# A computational notebook on a minibinder for GrpE from Rhodococcus

A tyrosine stands out at this site: it is the only aromatic residue in the target's contact surface, and the only one there that lies in a loop rather than a helix. Around it, helices offer a nonpolar strip of leucine, valine, isoleucine and methionine, edged by acids and arginines. The target is the nucleotide exchange factor GrpE from Rhodococcus, a protein that helps the chaperone DnaK release its nucleotide. The sequence used may be one domain of it.

Every structure and binding outcome below is the output of a structure prediction model; none was measured.

Target sequence: MSGAATDDLAGLRAAVEGLSTEVAQLRDLFVRRLMDDKLRAGLFDTLQEELRSSREILTARAQDGLVKEMLLVVDRLLTAGNSQYQDLQELALSGADEILESLWRRGIEQVPAAGPLDPRVHEVVATIVSERASEVGTIAVVNRHGYLCGERLLRPAQVTVVIAADTGEIGDN

Starting binder, 77 residues: GDDDADDLEEIYEKRLARASKKNPVLGELVKEVFKILFKFMRRISERFPDKREDVVEFFEELFEEIMEAFEEIVENQ

In silico complex, binder last:
């Protein structure tokens, strides 16, 4: 083969390799731009969902804060209901009941105040002893009422629970 | 006396009306609770007129705690 034919073939090969390189570079740039657009759209969707979820959580927490302040007011009224003056006692208890009714209409319910201890909604703050086995594990006193909003526990009830006497000679009086 | 309780009620009713425009649902709840508390503040003040100033001060603390909690919700929504 003459040197001219070999040079022409080498030149053509170099041109083809150059075009192939340029096409690969253009394809990579095009794919990179498509991935950036998909990534941007995906990040926007993810961010929108996280903002929506975060607003729902913050709204529930803020409303719970207001309800908890109202429940602290109820607690103060119930404490005033321990007054030696019967008319003040009746007035304070009536006020607490009216506020609780307003909250009840809005889905706030009192945790059970009697019967067996339920650790999911009760917090034991004291115990008293009973000789009666049937009373063991039940609520004797509600020291502070607890409340639920639907399935969400706003605060547990603080309770005094009945426990068994020592190895008593009489298990029932 | 009675003038102090009326002044307190007017102040909180105006604050409540402003915040309730921004959140009417919770505003109705706060309004119901405030009506109950004002009624009982007045009844207690009538029963113990020599302690009226102390009664008004006690209830003012309750109104302020609830009102601040509601205003915080409105400010941050």
């Amino acid at each position: 083969m003459s040197g001219a034919a070999t040079d022409d073939l080498a030149g053509l090969r170099a041109a083809v390799e150059g075009l192939s390189t340029e096409v690969a570079q253009l394809r990579d740039l095009f794919v990179r731009r498509l991935m950036d657009d998909k990534l941007r759209a995906g990040l926007f969707d993810t961010l929108q969902e996280e903002l929506r979820s975060s607003r729902e959580i913050l709204t529930a927490r803020a409303q719970d804060g207001l309800v908890k302040e109202m429940l602290l007011v109820v607690d103060r009224l119930l404490t005033a209901g321990n007054s030696q003056y019967q008319d003040l006692q009746e007035l304070a208890l009536s006020g607490a009941d009216e506020i609780l009714e307003s909250l009840w209409r809005r889905g706030i319910e009192q945790v059970p105040a009697a019967g067996p201890l339920d650790p999911r909604v009760h917090e034991v703050v004291a115990t008293i002893v009973s000789e009666r086995a049937s009373e063991v594990g039940t609520i004797a006193v509600v020291n502070r009422h607890g409340y639920l909003c639907g399935e969400r526990l706003l605060r547990p009830a603080q309770v005094t629970v009945v426990i068994a006497a020592d190895t008593g000679e009489i298990g029932d009086n | 006396g009675d003038d102090d309780a009326d002044d307190l009620e007017e102040i909180y009713e105006k604050r409540l009306a402003r915040a309730s425009k921004k959140n009417p649902v919770l505003g109705e709840l706060v309004k119901e609770v405030f009506k109950i508390l004002f009624k009982f503040m007045r009844r207690i003040s009538e029963r113990f007129p020599d302690k009226r100033e102390d009664v008004v001060e006690f209830f003012e603390e309750l109104f302020e705690e609830i009102m601040e909690a509601f205003e915080e919700i409105v400010e941050n929504q």

The binder presents two helices. On helix 2, Leu26, Leu29, Val30, Val33, Ile36, Leu37, Phe40 and Ile44 follow the target's nonpolar strip from Leu66 to Leu91. Charged binder residues flank them: Glu32 faces target Arg105 and Arg106, Lys39 faces Glu98, and Arg47 faces Asp87. Helix 3 adds Leu62, Glu65, Ile66, Ala69, Phe70 and Ile73 along target residues Ala62 to Arg76. This starting design is the first running best.

## 1. Valine 30 to arginine

This single edit on helix 2 is predicted to weaken binding by a large margin, so the starting design remains the running best. Val30 rests against the target's Leu66 and Met70. With arginine the model finds no complex it trusts, so new contacts cannot be read. A likely reason is that a long, charged side chain suits this nonpolar spot poorly.

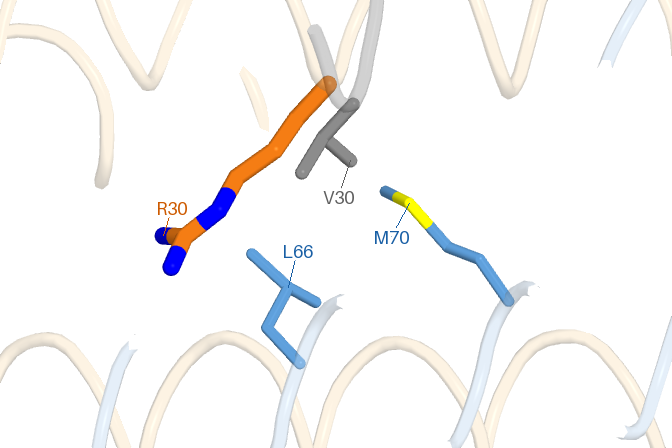
Valine 30 to arginine, with the old side chain in gray, the new one in orange, and target residues Leu66 and Met70 in blue. Here and below, any dashes link polar atoms that lie close in one sampled model; the description keeps to bonds found in a majority of the models.

## 2. Leucine 26 to isoleucine, lysine 39 to histidine, phenylalanine 40 to aspartate

Predicted affinity is far lower with these three helix 2 edits, and none is kept. Before them, binder Leu26 touches target Gln63 and Leu66, Lys39 forms a salt bridge with Glu98, and Phe40 covers Leu91, Ser94 and Gly95. The variant yields no dependable pose. Aspartate's charge beside Leu91 may contribute, but the trio cannot be separated.

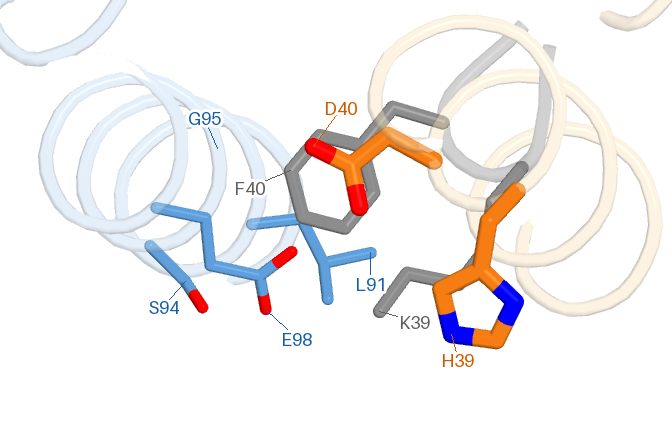
Phenylalanine 40 to aspartate and lysine 39 to histidine, near target residues Leu91, Ser94, Gly95 and Glu98.

## 3. Glutamate 32 to alanine, lysine 39 to glutamate, arginine 43 to lysine

The variant ranks far lower, leaving the running best untouched. In that design, binder Glu32 hydrogen-bonds to target Ser102 and pairs with Arg105 and Arg106, Lys39 pairs with Glu98, and Arg43 lies on Leu91. Again no credible pose emerges. Charge offers a plausible reason: one edit removes an acid facing two arginines, and another sets an acid facing Glu98. Their separate shares are unknown.

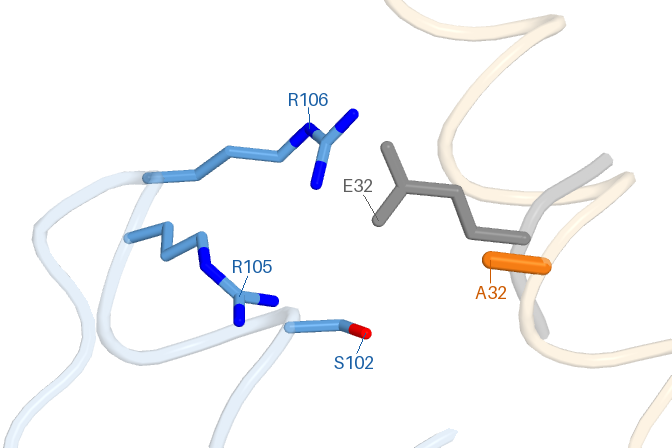
Glutamate 32 to alanine, near target residues Ser102, Arg105 and Arg106.

## 4. Leucine 26 to phenylalanine

Here predicted affinity is lower, a plain drop though not a collapse, and leucine stays. Leu26, at the start of helix 2, contacts target Gln63 and Leu66. Phenylalanine keeps both and adds Ala62, while binder Phe48 gains Leu88. The contacts therefore do not explain the loss; the ring's extra bulk may fit less comfortably.

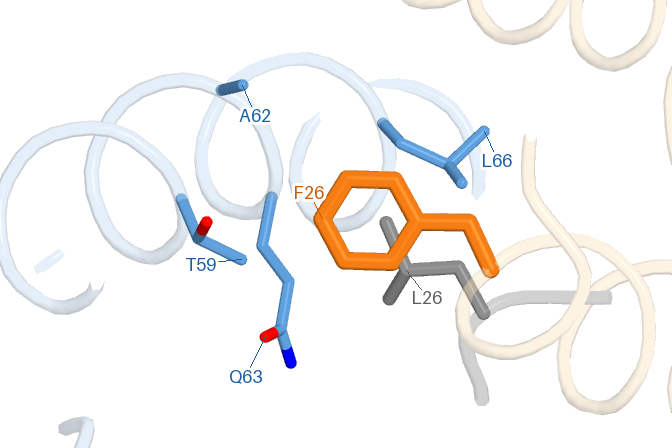
Leucine 26 to phenylalanine, near target residues Thr59, Ala62, Gln63 and Leu66.

## 5. Leucine 26 to arginine

Arginine at the same position is predicted to weaken binding greatly, and the edit is dropped. Of leucine's two target partners, arginine keeps Leu66 but loses Gln63. Binder Glu32 now also touches target Ser102, without rescuing the result. A positive charge against Leu66, with no acid recorded as its partner, is a reasonable suspect.

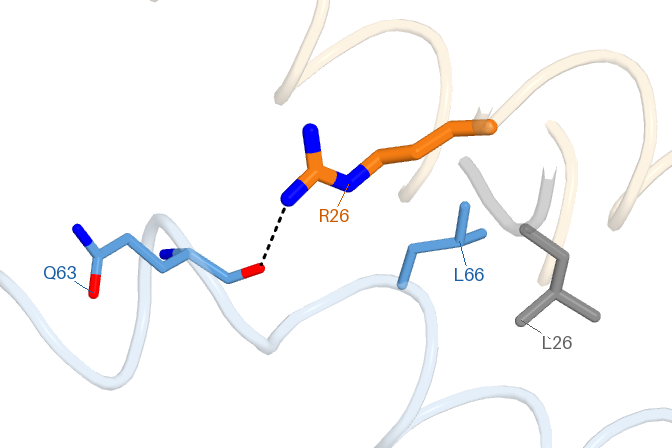
Leucine 26 to arginine, near target residues Gln63 and Leu66.

## 6. Glutamate 65 to serine

This helix 3 edit is predicted to strengthen binding, a plain gain, and serine 65 is carried forward in a new running best. Glu65 forms a salt bridge with target Arg76 but also sits close to Glu69, another acid. Serine gives up the bridge and only grazes Glu69 and Val73. Relief from the like charges probably outweighs the lost pairing. Elsewhere, binder Phe48 picks up target Leu88.

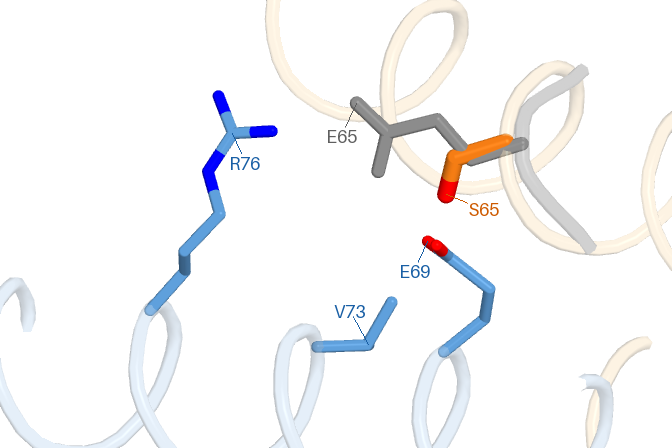
Glutamate 65 to serine, near target residues Glu69, Val73 and Arg76.

## 7. Phenylalanine 40 to leucine, arginine 43 to glutamine, leucine 62 to methionine

Together these edits rank higher than the running best, again by a plain step, and all three are carried forward. Phe40 had been touching target Leu91; leucine touches both Leu77 and Leu91. Glutamine 43 keeps arginine's contact with Leu91, and methionine 62, on helix 3, keeps leucine's contacts with Val73 and Arg76. Binder Ile44 also gains Leu91. The added nonpolar contact may help, but the gain belongs to the set, not to any one edit.

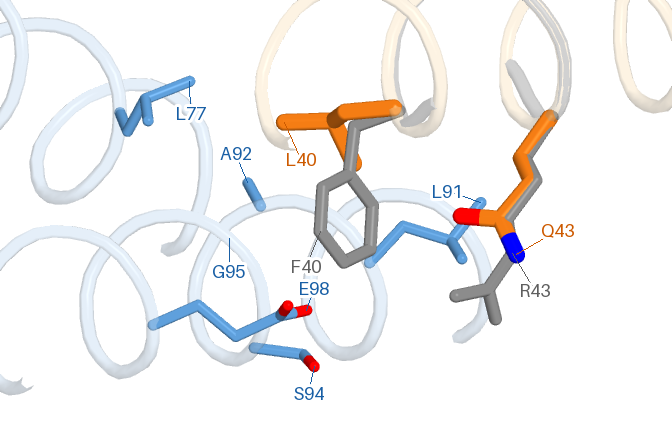
Phenylalanine 40 to leucine and arginine 43 to glutamine, near target residues Leu77, Leu91, Ala92, Ser94, Gly95 and Glu98.

## 8. Glutamate 28 to arginine, glutamine 43 to glycine, glutamate 61 to aspartate

Predicted affinity is about the same, so the running best stands. Position 28 only brushes target Arg106 before and after. Glycine 43 has little left to offer Leu91, and aspartate 61 loses glutamate's salt bridge with Arg76. Binder Leu40 gains Gly95 while Leu37 loses Ile99. Small gains and losses may cancel here.

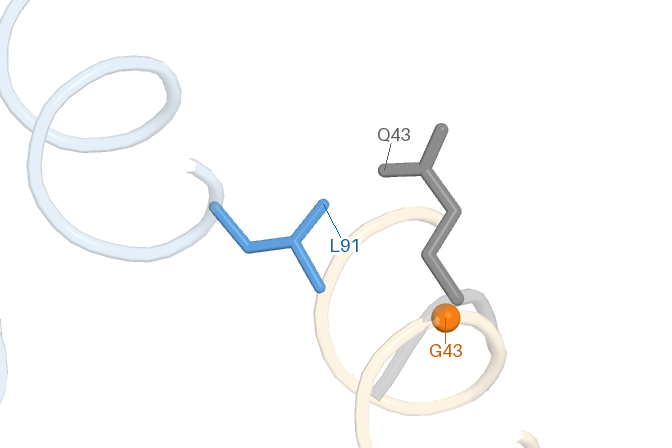
Glutamine 43 to glycine, near target residue Leu91.

## 9. Leucine 40 to methionine

The variant ranks level with the running best, and leucine is retained. Methionine keeps target Leu77 and trades Leu91 for Ala92 and Gly95, while binder Ile44 loses its own contact with Leu91. Both side chains are nonpolar and similar in size, which fits the lack of change.

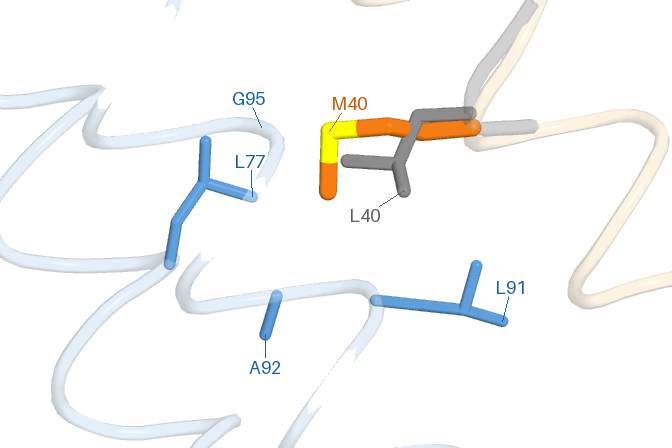
Leucine 40 to methionine, near target residues Leu77, Leu91, Ala92 and Gly95.

## 10. Glutamine 43 to asparagine

No real shift in predicted affinity follows, and glutamine remains. Both residues lie against target Leu91, and binder Arg47 now reaches it too. Asparagine is a shorter side chain with the same polar group, so a similar result is unsurprising.

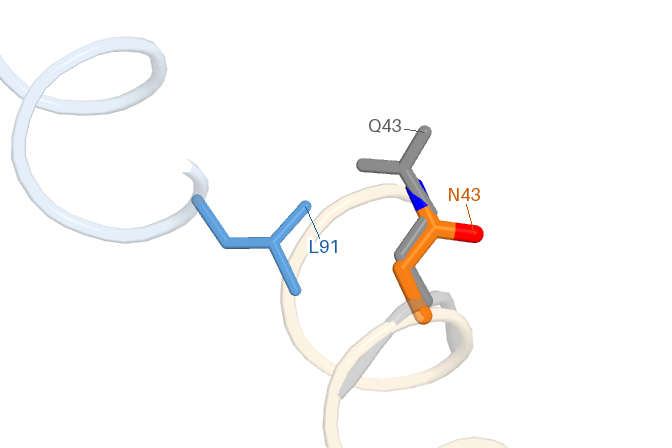
Glutamine 43 to asparagine, near target residue Leu91.

## 11. Leucine 29 to methionine, glutamate 32 to aspartate, methionine 62 to leucine

This trio leaves predicted affinity essentially unchanged and is not adopted. Methionine 29 keeps target Met70 and Arg106 but loses Leu103. Aspartate 32 keeps a salt bridge with Arg106 while losing Arg105 and the hydrogen bond to Ser102. Leucine 62 repeats methionine's contacts with Val73 and Arg76. Aspartate preserves the negative charge, which may be why the thinner contacts are tolerated.

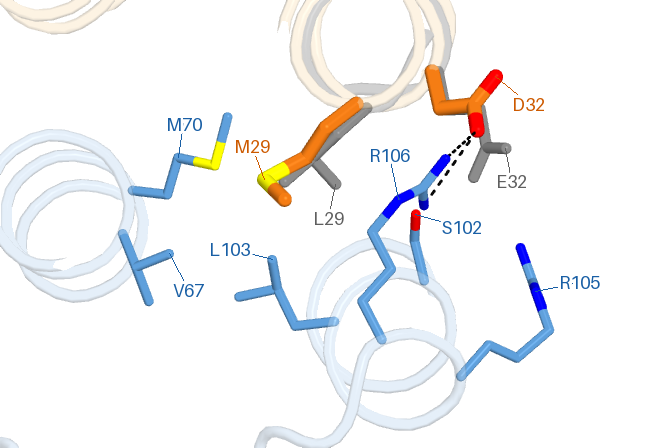
Leucine 29 to methionine and glutamate 32 to aspartate, near target residues Val67, Met70, Ser102, Leu103, Arg105 and Arg106.

## 12. Leucine 26 to methionine, lysine 31 to glutamate, isoleucine 44 to leucine

These helix 2 edits rank on par with the running best, which stays. Methionine 26 holds target Gln63 and Leu66, and leucine 44 holds Leu88 and Leu91. Position 31 has no steady target contact in either form. Elsewhere, binder Leu29 gains Ser102 and Ile73 gains Gln63, while Phe48 loses Tyr85. Exchanging one nonpolar side chain for another appears neutral here.

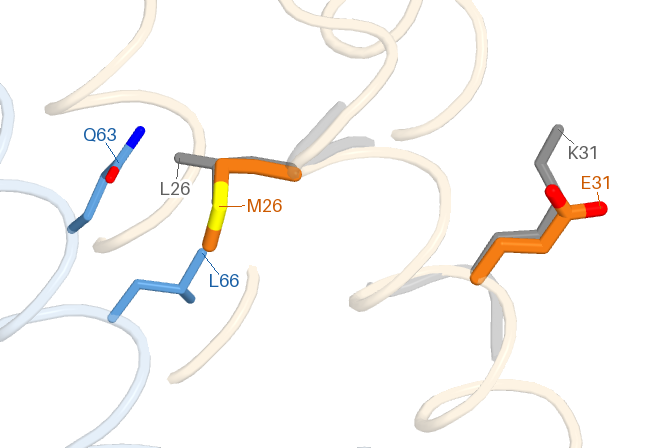
Leucine 26 to methionine and lysine 31 to glutamate, near target residues Gln63 and Leu66.

## 13. Phenylalanine 70 to tryptophan

Predicted affinity barely moves, and phenylalanine is kept. On helix 3, either aromatic ring covers target Leu66. Binder Ser65 gains a hydrogen bond to Glu69, but Leu26 loses Leu66. The larger ring seems to add nothing decisive.

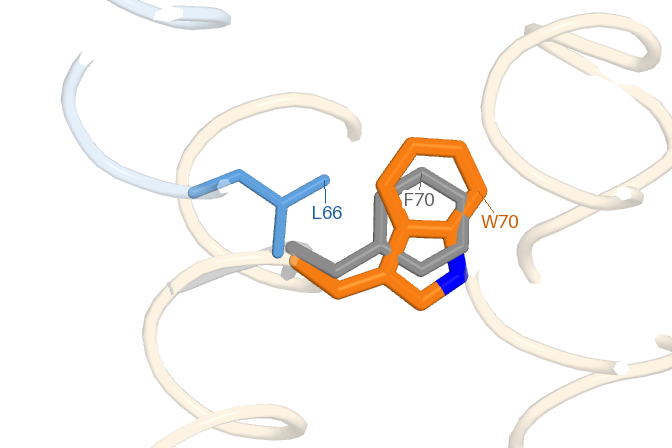
Phenylalanine 70 to tryptophan, near target residue Leu66.

## 14. Leucine 29 to methionine

Tested alone, this edit ranks about equal to the running best and is not carried forward. Leucine touches target Met70, Leu103 and Arg106; methionine gives up Leu103 and gains Leu66. One nonpolar contact replaces another, consistent with an even result.

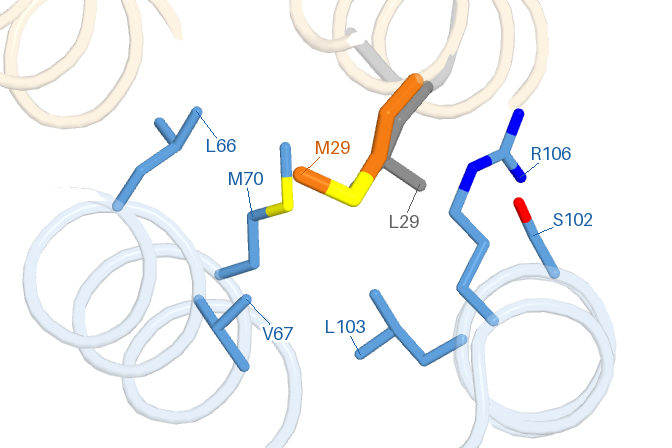
Leucine 29 to methionine, near target residues Leu66, Val67, Met70, Ser102, Leu103 and Arg106.

## 15. Phenylalanine 48 to tyrosine, lysine 51 to isoleucine, alanine 69 to valine

Binding is predicted to be neither stronger nor weaker, so these edits are set aside. In the loop after helix 2, tyrosine 48 keeps target Leu88 but loses Tyr85, and isoleucine 51 loses lysine's faint touch on Tyr85. On helix 3, valine 69 keeps Leu66 and Glu69. Binder Leu40 gains Ala92, and Ser65 gains a hydrogen bond to Glu69. These additions may offset the loop's losses.

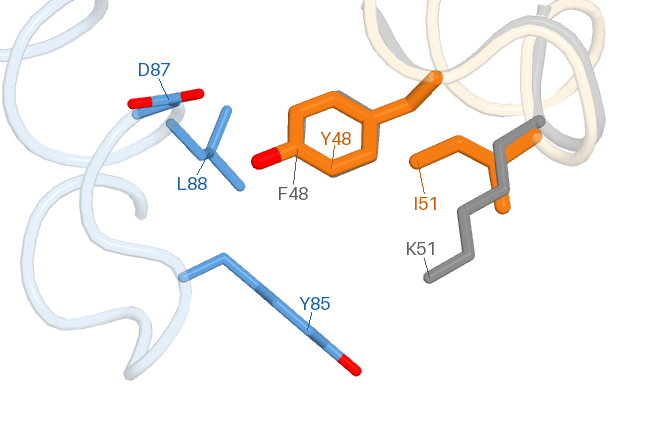
Phenylalanine 48 to tyrosine and lysine 51 to isoleucine, near target residues Tyr85, Asp87 and Leu88.

## 16. Serine 65 to arginine

The outcome is a draw, and serine stays. Arginine turns a light touch on target Glu69 into a salt bridge, as opposite charges allow. Binder Met62, however, loses Arg76, which may offset some of the benefit.

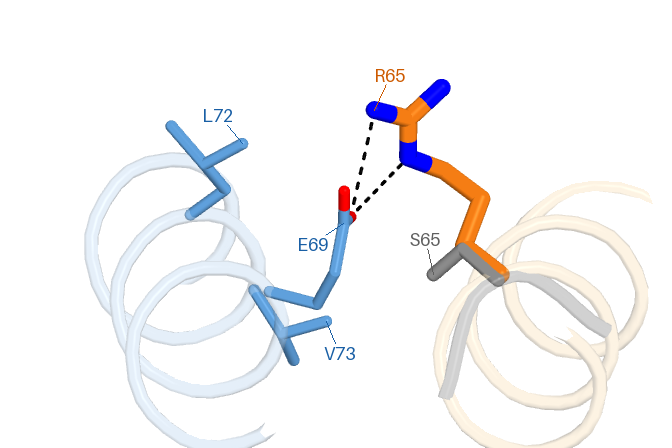
Serine 65 to arginine, near target residues Glu69, Leu72 and Val73.

## 17. Leucine 29 to methionine, glutamine 43 to glutamate, methionine 62 to leucine

The combination ranks alongside the running best without displacing it. Methionine 29 loses target Leu103 but adds Leu66 and Val67. Glutamate 43 still touches Leu91, and leucine 62 keeps Val73 and Arg76. Binder Phe48 gains Asp87, while Lys39 loses its salt bridge with Glu98. The added nonpolar contacts may compensate for that lost pairing.

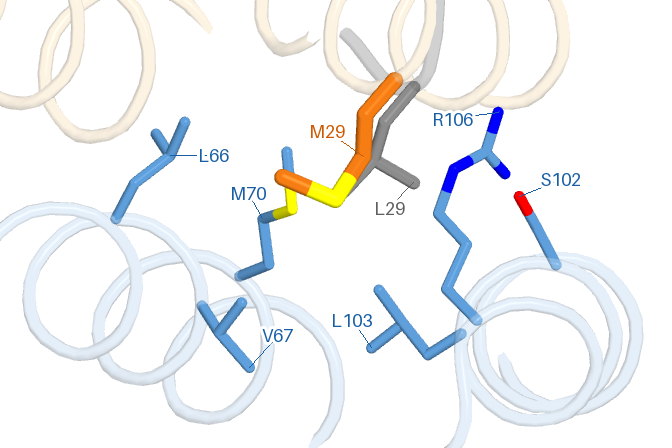
Leucine 29 to methionine, near target residues Leu66, Val67, Met70, Ser102, Leu103 and Arg106.

## 18. Leucine 26 to serine

Predicted affinity again holds steady, and leucine remains. Serine gives up contact with target Leu66 but forms a hydrogen bond to Gln63. That polar link may make up for the lost nonpolar one.

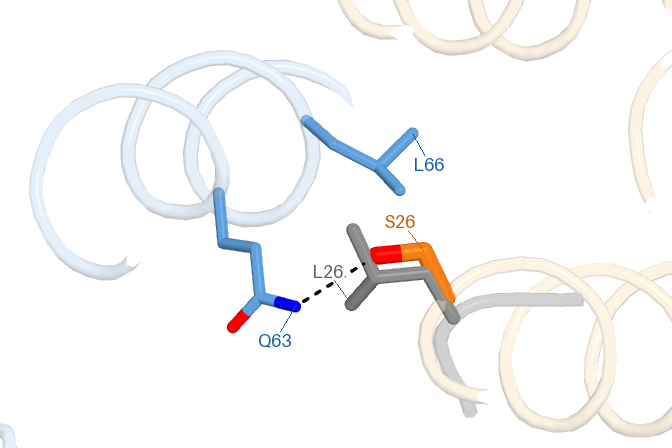
Leucine 26 to serine, near target residues Gln63 and Leu66.

## The overall best

The strongest prediction belongs to the variant from section 7, which carries leucine 40, glutamine 43, methionine 62 and serine 65. It ranks far higher than the starting design, and its modelled interface is confident.

Final binder sequence: GDDDADDLEEIYEKRLARASKKNPVLGELVKEVFKILFKLMRQISERFPDKREDVVEFFEEMFESIMEAFEEIVENQ

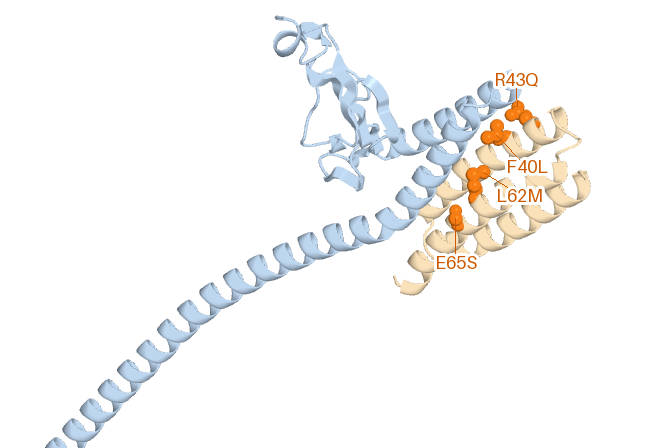
The whole final complex, with the target in pale blue, the binder in pale orange, and side chains that differ from the start as orange spheres.

## What this target wants from a binder

The predictions favor a nonpolar ridge on helix 2 against the target's Leu66, Met70, Leu77 and Leu91. Position 30 gives the clearest warning, since arginine alone is very costly there. Position 29 accepts leucine or methionine, as does position 40, where aspartate appeared only within a failed trio. Position 26 is less simple: phenylalanine and arginine hurt the starting design, yet serine is neutral in the later one, so a greasy side chain is not strictly required.

On helix 3, the predictions favor keeping an acid away from position 65, beside target Glu69; serine and arginine there rank alike. Position 62 takes leucine or methionine, and position 70 takes either phenylalanine or tryptophan over Leu66.

At the charged edges, an acid at position 32 suits Arg105 and Arg106, and a lysine at position 39 suits Glu98. That support is tentative: the damaging edits came in groups, and one variant lost lysine's salt bridge without ranking lower. Position 43 looks permissive, with glutamine, asparagine, glycine and glutamate all appearing in designs of similar rank.

Val33, Ile36, Leu37, Arg47 and Ile66 also line the modelled interface but were never varied, so their importance rests on contacts alone. The safest course the predictions favor is to preserve the nonpolar ridge, match charges at its edges, and avoid placing like charges together.